The binder covers a stretch of β-strands on a thioesterase domain-containing protein from Methanomicrobia, along with an arginine-rich loop and the edge of a nearby helix. All structures and changes in binding described here are predictions, and none has been measured.

Target sequence: MGYLEEIKARGRDANPFMKHMGIEVESFGGGHCQLSTTVGPSMLNGQGWLQGGLYVALCDEAMALALYTAIKEGELIATISESTDYLRGVRAGRVVATGLVRRSGRRVAFTEGCLHEGSADGPLLSQTRASFLIIRQKDL

Starting binder: HILPFENDELIEEALEAVEEALENPDDLRDLFLGEGGGDSDDDEAEFEEFLEQLRRLQEYLRRLRQ

The binder has three helices and an N-terminal loop. Each candidate adds mutations to the best design so far, called the baseline, and is compared with it.

The first candidate carries E9D and F50Q. Binder E9 lies near the like-charged target D139, while F50, in helix 3, packs against target I80, V108, F110 and S131. The pair is predicted to weaken binding and is dropped. D9 only grazes target L140. Q50 keeps target F110 and hydrogen-bonds to S131 but gives up I80 and V108, suggesting that a polar contact poorly replaces a ring on this largely hydrophobic patch.

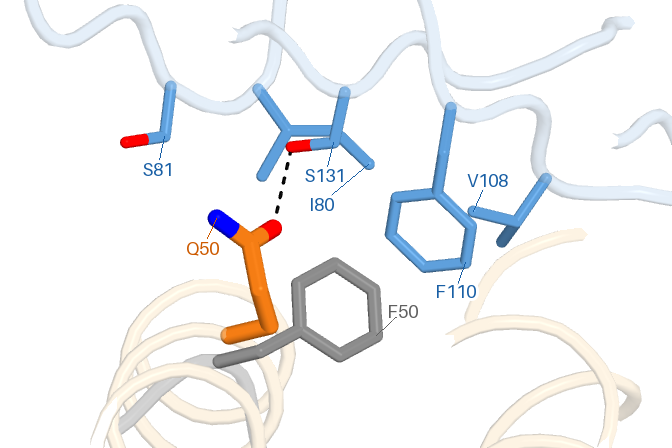
F50Q near target I80, V108, F110 and S131, with the old side chain gray, the new one orange and target residues blue. Here and below, any dashes link polar atoms that lie close in one sampled model; the text follows the consensus of the predictions, so the two can differ.

Next come L3P and L33H. In the N-terminal loop, L3 rests on target L76 and A78, while L33 in helix 2 just reaches target R103. The modelled interface improves, and both mutations enter the baseline. P3 keeps only target A78, H33 remains marginal, and binder F5 gains target I135. Proline may stiffen the loop in a useful shape, though neither mutation is tested alone.

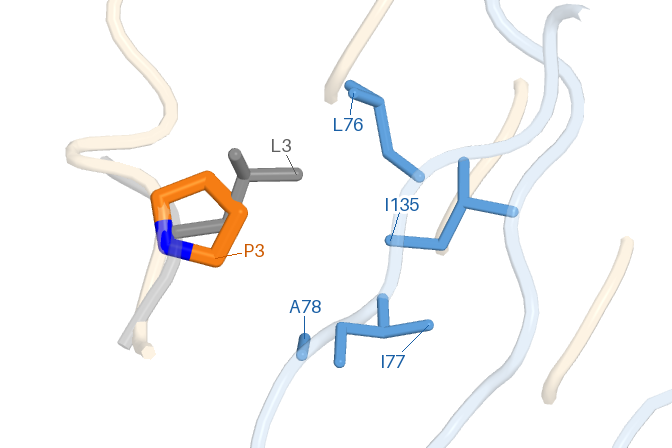
L3P beside target L76, I77, A78 and I135.

H1K, L28I, F50Y and L54H are tried together. Binder H1 hydrogen-bonds to target E61, packs on A64 and pairs its backbone with T79. L28 contacts target V108, F50 covers its hydrophobic patch, and L54 brushes target I80. This candidate is expected to be a much weaker binder and is discarded. It has no reliable pose, so contacts cannot show which mutation is responsible.

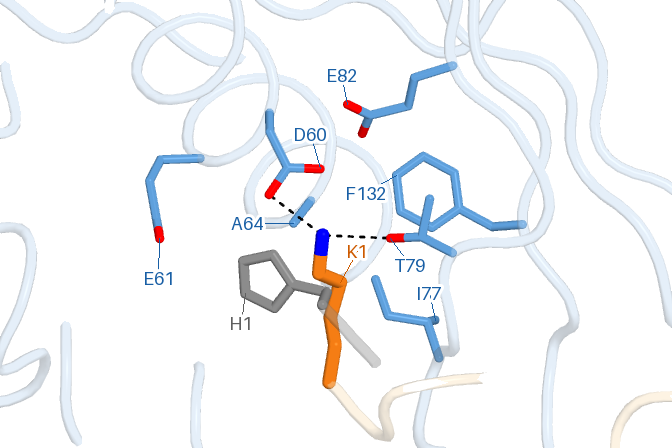
H1K at the site of target D60, E61, A64 and T79.

Another set combines H1Y, D8Q, E13W and F32M. H1 sits against target E61, A64 and T79, and D8 has no steady partner. E13 forms a salt bridge with target R136 and packs on K138, while F32 packs on target F110 and bonds through its backbone to R103. The modelled interface deteriorates sharply, and the baseline stays. Y1 adds target Y3 and I77, and W13 lies on target L133, I135 and D139, but neither Q8 nor M32 holds a contact. The binder shifts, with A17 and V18 leaving target L133. The new aromatic contacts may come at the cost of helix 1's seating and F32's grip.

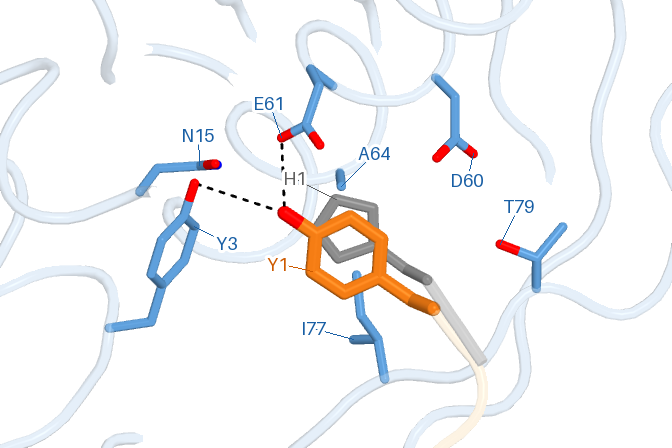
H1Y among target Y3, E61, A64, I77 and T79.

The following candidate has F5W, E6D, E13D and Q53K. F5 packs on target I135, E6 has no stable contact, E13 pairs with target R136, and Q53 skims target I80 and S81. These mutations are predicted to strengthen binding, and all are carried forward. W5 spans target A78 and I135, and K53 packs on and hydrogen-bonds to target S81. D6 remains free, and D13 loses the salt bridge. The larger ring and the new bond plausibly outweigh that loss, but their shares cannot be separated.

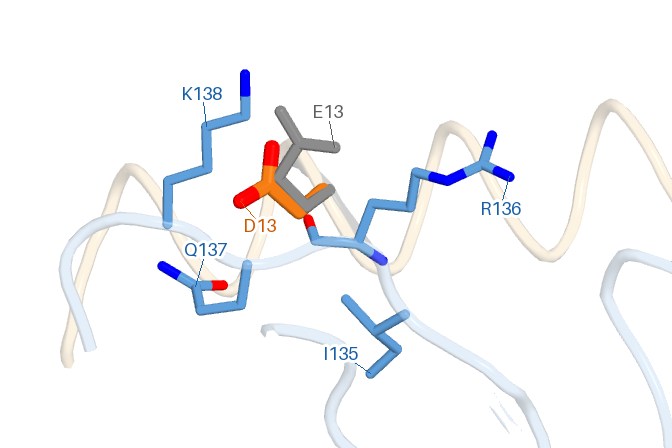
E13D near target I135, R136, Q137 and K138.

L10I and E20D both alter helix 1, where L10 packs on target I135 and E20 forms salt bridges with target R106 and R107. Predicted binding is about the same, so neither is adopted. I10 moves to target L76, and D20 keeps both salt bridges. A shorter acid apparently still reaches these flexible arginines.

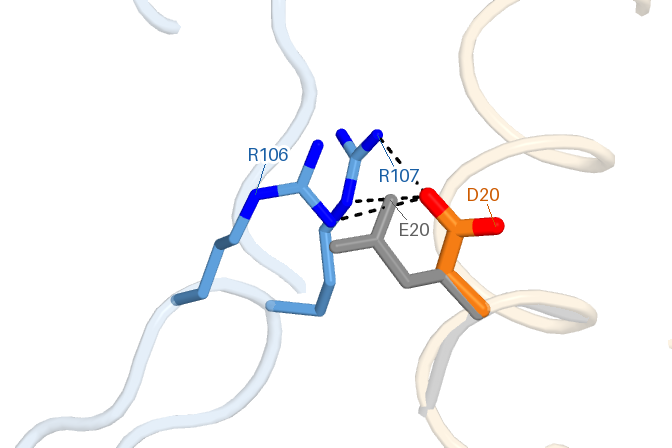
E20D facing target R106 and R107.

I2L and A21E change residues with only glancing contacts, I2 with target A78 and T79, and A21 with target R107 and V108. The combination is predicted to diminish binding greatly and is set aside. L2 remains peripheral, while E21 presses into the target loop and hydrogen-bonds to the backbone of R106, R107 and V108. The pose shifts, and binder L10 and A14 lose target I135. Position 21 may have too little room for a larger side chain.

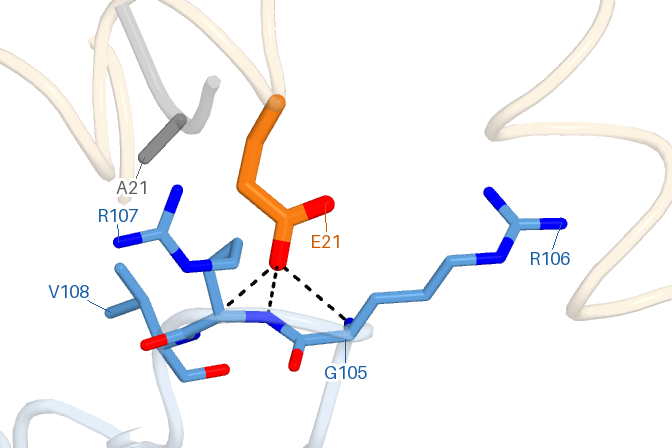
A21E at target G105, R106, R107 and V108.

With E9A and N24Q, the old residues are a glutamate that grazes target Q137 and a loop asparagine with no steady partner. The modelled interface is essentially unchanged, and the baseline stands. Neither new residue holds a contact, as expected of positions outside the core of the interface.

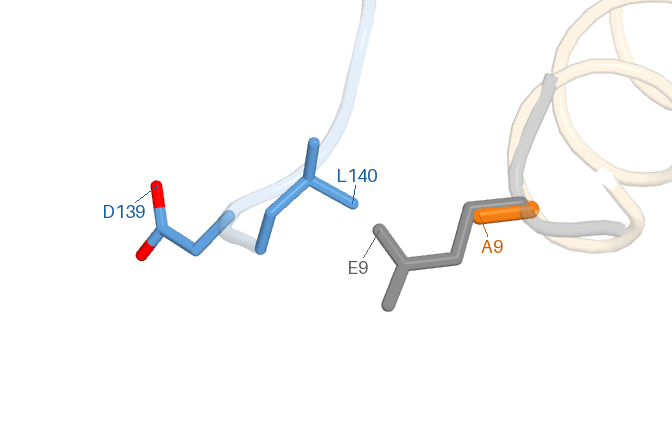
E9A near target D139 and L140.

E9K is then paired with L28E, replacing the peripheral glutamate and the helix 2 leucine on target V108. The result is expected to be a weaker binder and is not kept. K9 finds no partner, and E28 turns to target G105 and the backbone of R106. The binder shifts, with L10 and A14 again leaving target I135. Since position 9 tolerates alanine, putting a charge at the hydrophobic V108 contact is the likelier cause.

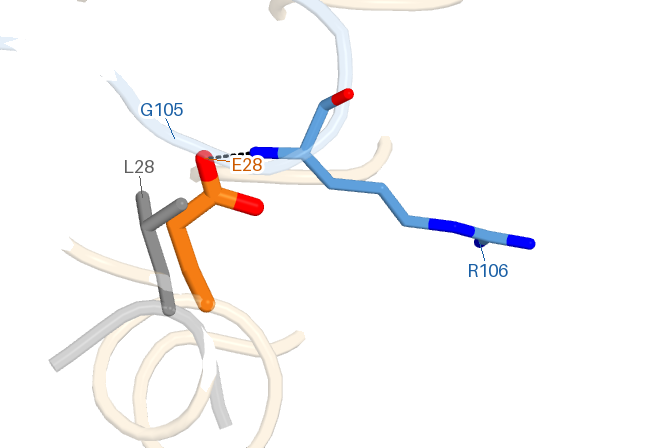
L28E near target G105 and R106, with the old binder superimposed on the new pose.

I2V and K53A shorten a residue that brushes target A78 and T79 and another that hydrogen-bonds to target S81. Little change in binding is predicted, and the baseline is retained. V2 and A53 make only faint contacts. The bond to S81 therefore seems dispensable, which argues against crediting K53 for the earlier gain.

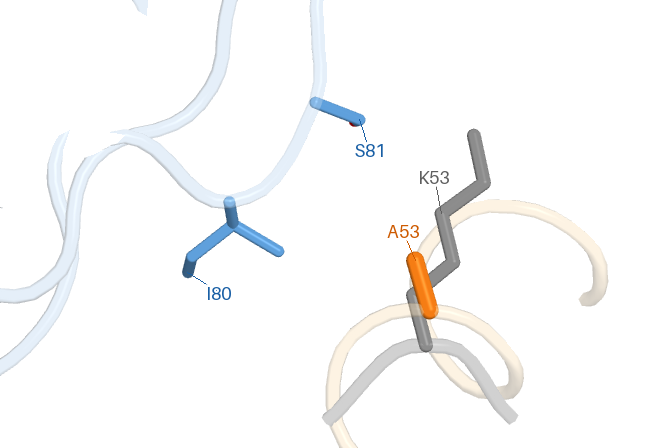
K53A beside target I80 and S81.

E16R, E20Q, F32W and F50I come as a group. E16 pairs with target R107, E20 with R106 and R107, F32 with R103 and F110, and F50 with the patch from I80 to S131. The modelled interface deteriorates, so the group is rejected. R16 sits near the like-charged target K138, and Q20 packs on R107 without a salt bridge. W32 preserves the old contacts, but I50 misses target I80 and V108. Lost charge pairing and reduced hydrophobic coverage probably both contribute.

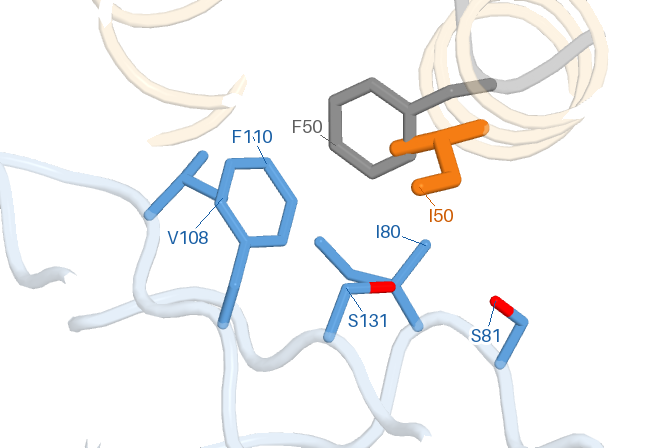
F50I near target I80, V108, F110 and S131.

The next set is E9D, E20D, A21W and L31E. E9 grazes target Q137, E20 pairs with the loop arginines, and A21 lies just off target R107 and V108. L31 nestles among target R103, S104, G105, V108 and F110. Binding is predicted to weaken substantially, and none is kept. D9 stays marginal, W21 packs on target R107 and V108, and D20 now loses its salt bridges. E31 retains only the backbone bond to target R103. Stripping away the leucine's packing and crowding position 21 are both plausible causes.

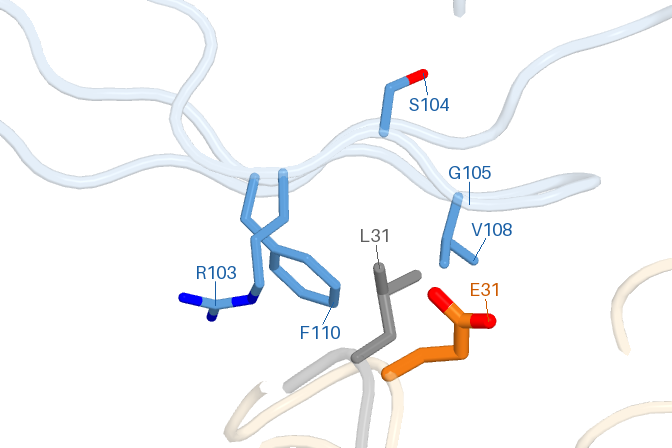
L31E by target R103, S104, G105, V108 and F110.

L10A, A21V, L28Q and F50R replace the residues on target I135, near R107, on V108 and across the I80–F110 patch, respectively. A far weaker binder is expected, and the baseline holds. A10 and Q28 have no steady contacts, V21 packs on target R107, and R50 keeps only target F110. Removing hydrophobic packing from every helix at once likely explains the drop.

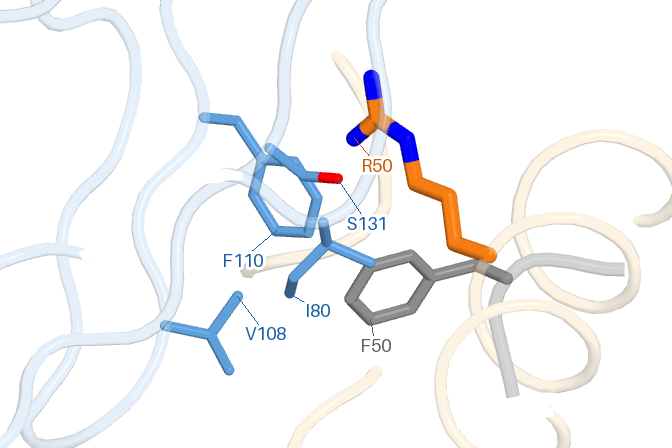
F50R near target I80, V108, F110 and S131.

E9Q, A14S, A17E and E20G all lie in helix 1. E9 is near target Q137, A14 packs on I135, A17 on R107 and L133, and E20 pairs with R106 and R107. The modelled interface holds roughly steady, so the baseline is unchanged. Q9 reaches target L140, S14 keeps I135, and G20 loses the salt bridges. E17, however, forms its own with target R107 and R136 while packing on L133 and I135. Moving the acid one helical turn may compensate for its removal at position 20.

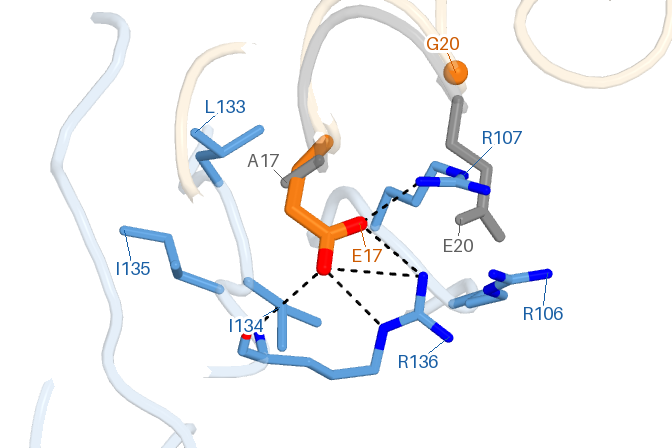
A17E and E20G near target R106, R107, L133, I135 and R136.

Another candidate joins E9D, A14L, E20L and H33D. E9 and H33 only skim target Q137 and R103, A14 rests on target I135, and E20 pairs with the arginines. The set is predicted to diminish binding severely and is abandoned. No dependable pose emerges, so crowding at position 14 and an uncompensated loss of charge at position 20 remain conjectures.

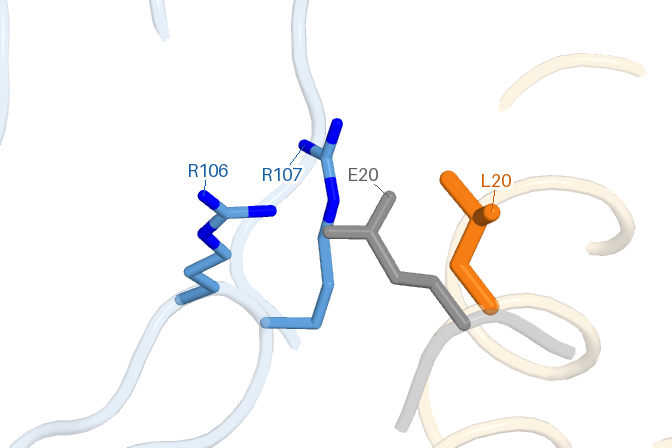
E20L at the site of target R106 and R107.

H1G accompanies E20D. In the current baseline, H1 packs on target A64 and bonds through its backbone to T79, and E20 pairs with target R106 and R107. Binding is predicted to stay about level, and the pair is not adopted. G1 loses target A64 but keeps the T79 bonds, and D20 keeps its salt bridges. The backbone at position 1 appears to matter more than the histidine ring.

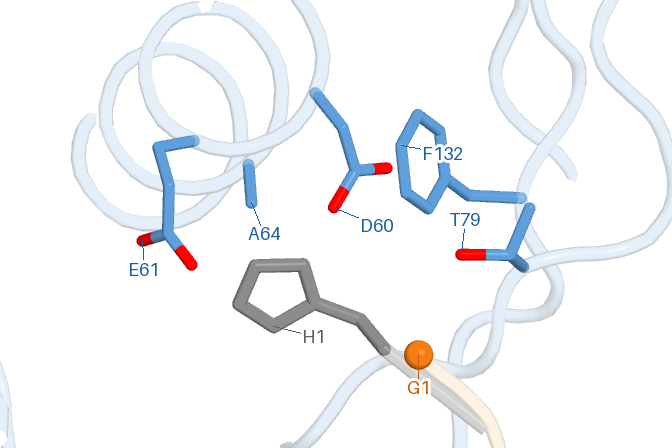
H1G near target D60, E61, A64 and T79.

The best design overall carries L3P, F5W, E6D, E13D, L33H and Q53K. Its interface is modelled with confidence, and it is expected to be a much stronger binder than the start.

Final binder: HIPPWDNDELIEDALEAVEEALENPDDLRDLFHGEGGGDSDDDEAEFEEFLEKLRRLQEYLRRLRQ

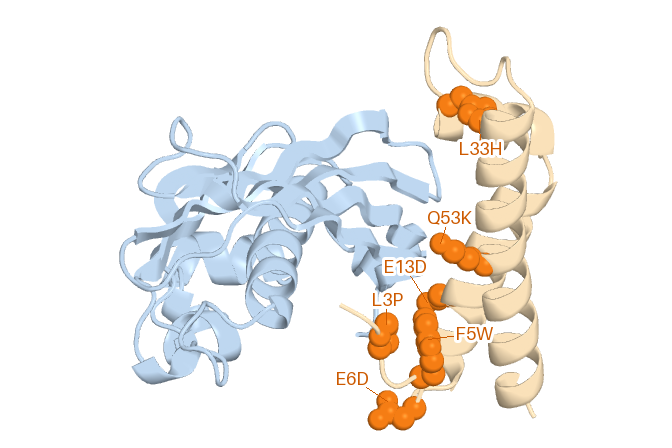
The final complex, with the target pale blue, the binder pale orange and side chains that differ from the start as orange spheres.

For this target, the predictions favor hydrophobic coverage of the strands: binder F50 over target I80, V108 and F110, with L28, L31 and F32 around V108, F110 and R103. Helix 1 is best seated on target I135 and L133 through L10, A14, A17 and V18, with small side chains at 14 and 21. Acids at binder positions 16 and 20 suit the target's R106–R107 loop, and one at 17 may substitute for that at 20. At the N-terminus, the predictions favor backbone pairing with target T79, with P3 and W5 over target A78 and I135. Binder positions 2, 9, 24 and 53 appear forgiving.

The changes to avoid are polar or charged residues at binder positions 28, 31 and 50, other replacements of F50, added bulk at 14 or 21, and removal of the acids facing the arginines without a substitute. These cautions rest on combined mutations, so each is an inference. New contacts tend to accompany weaker predicted binding when they shift helix 1 from its seat.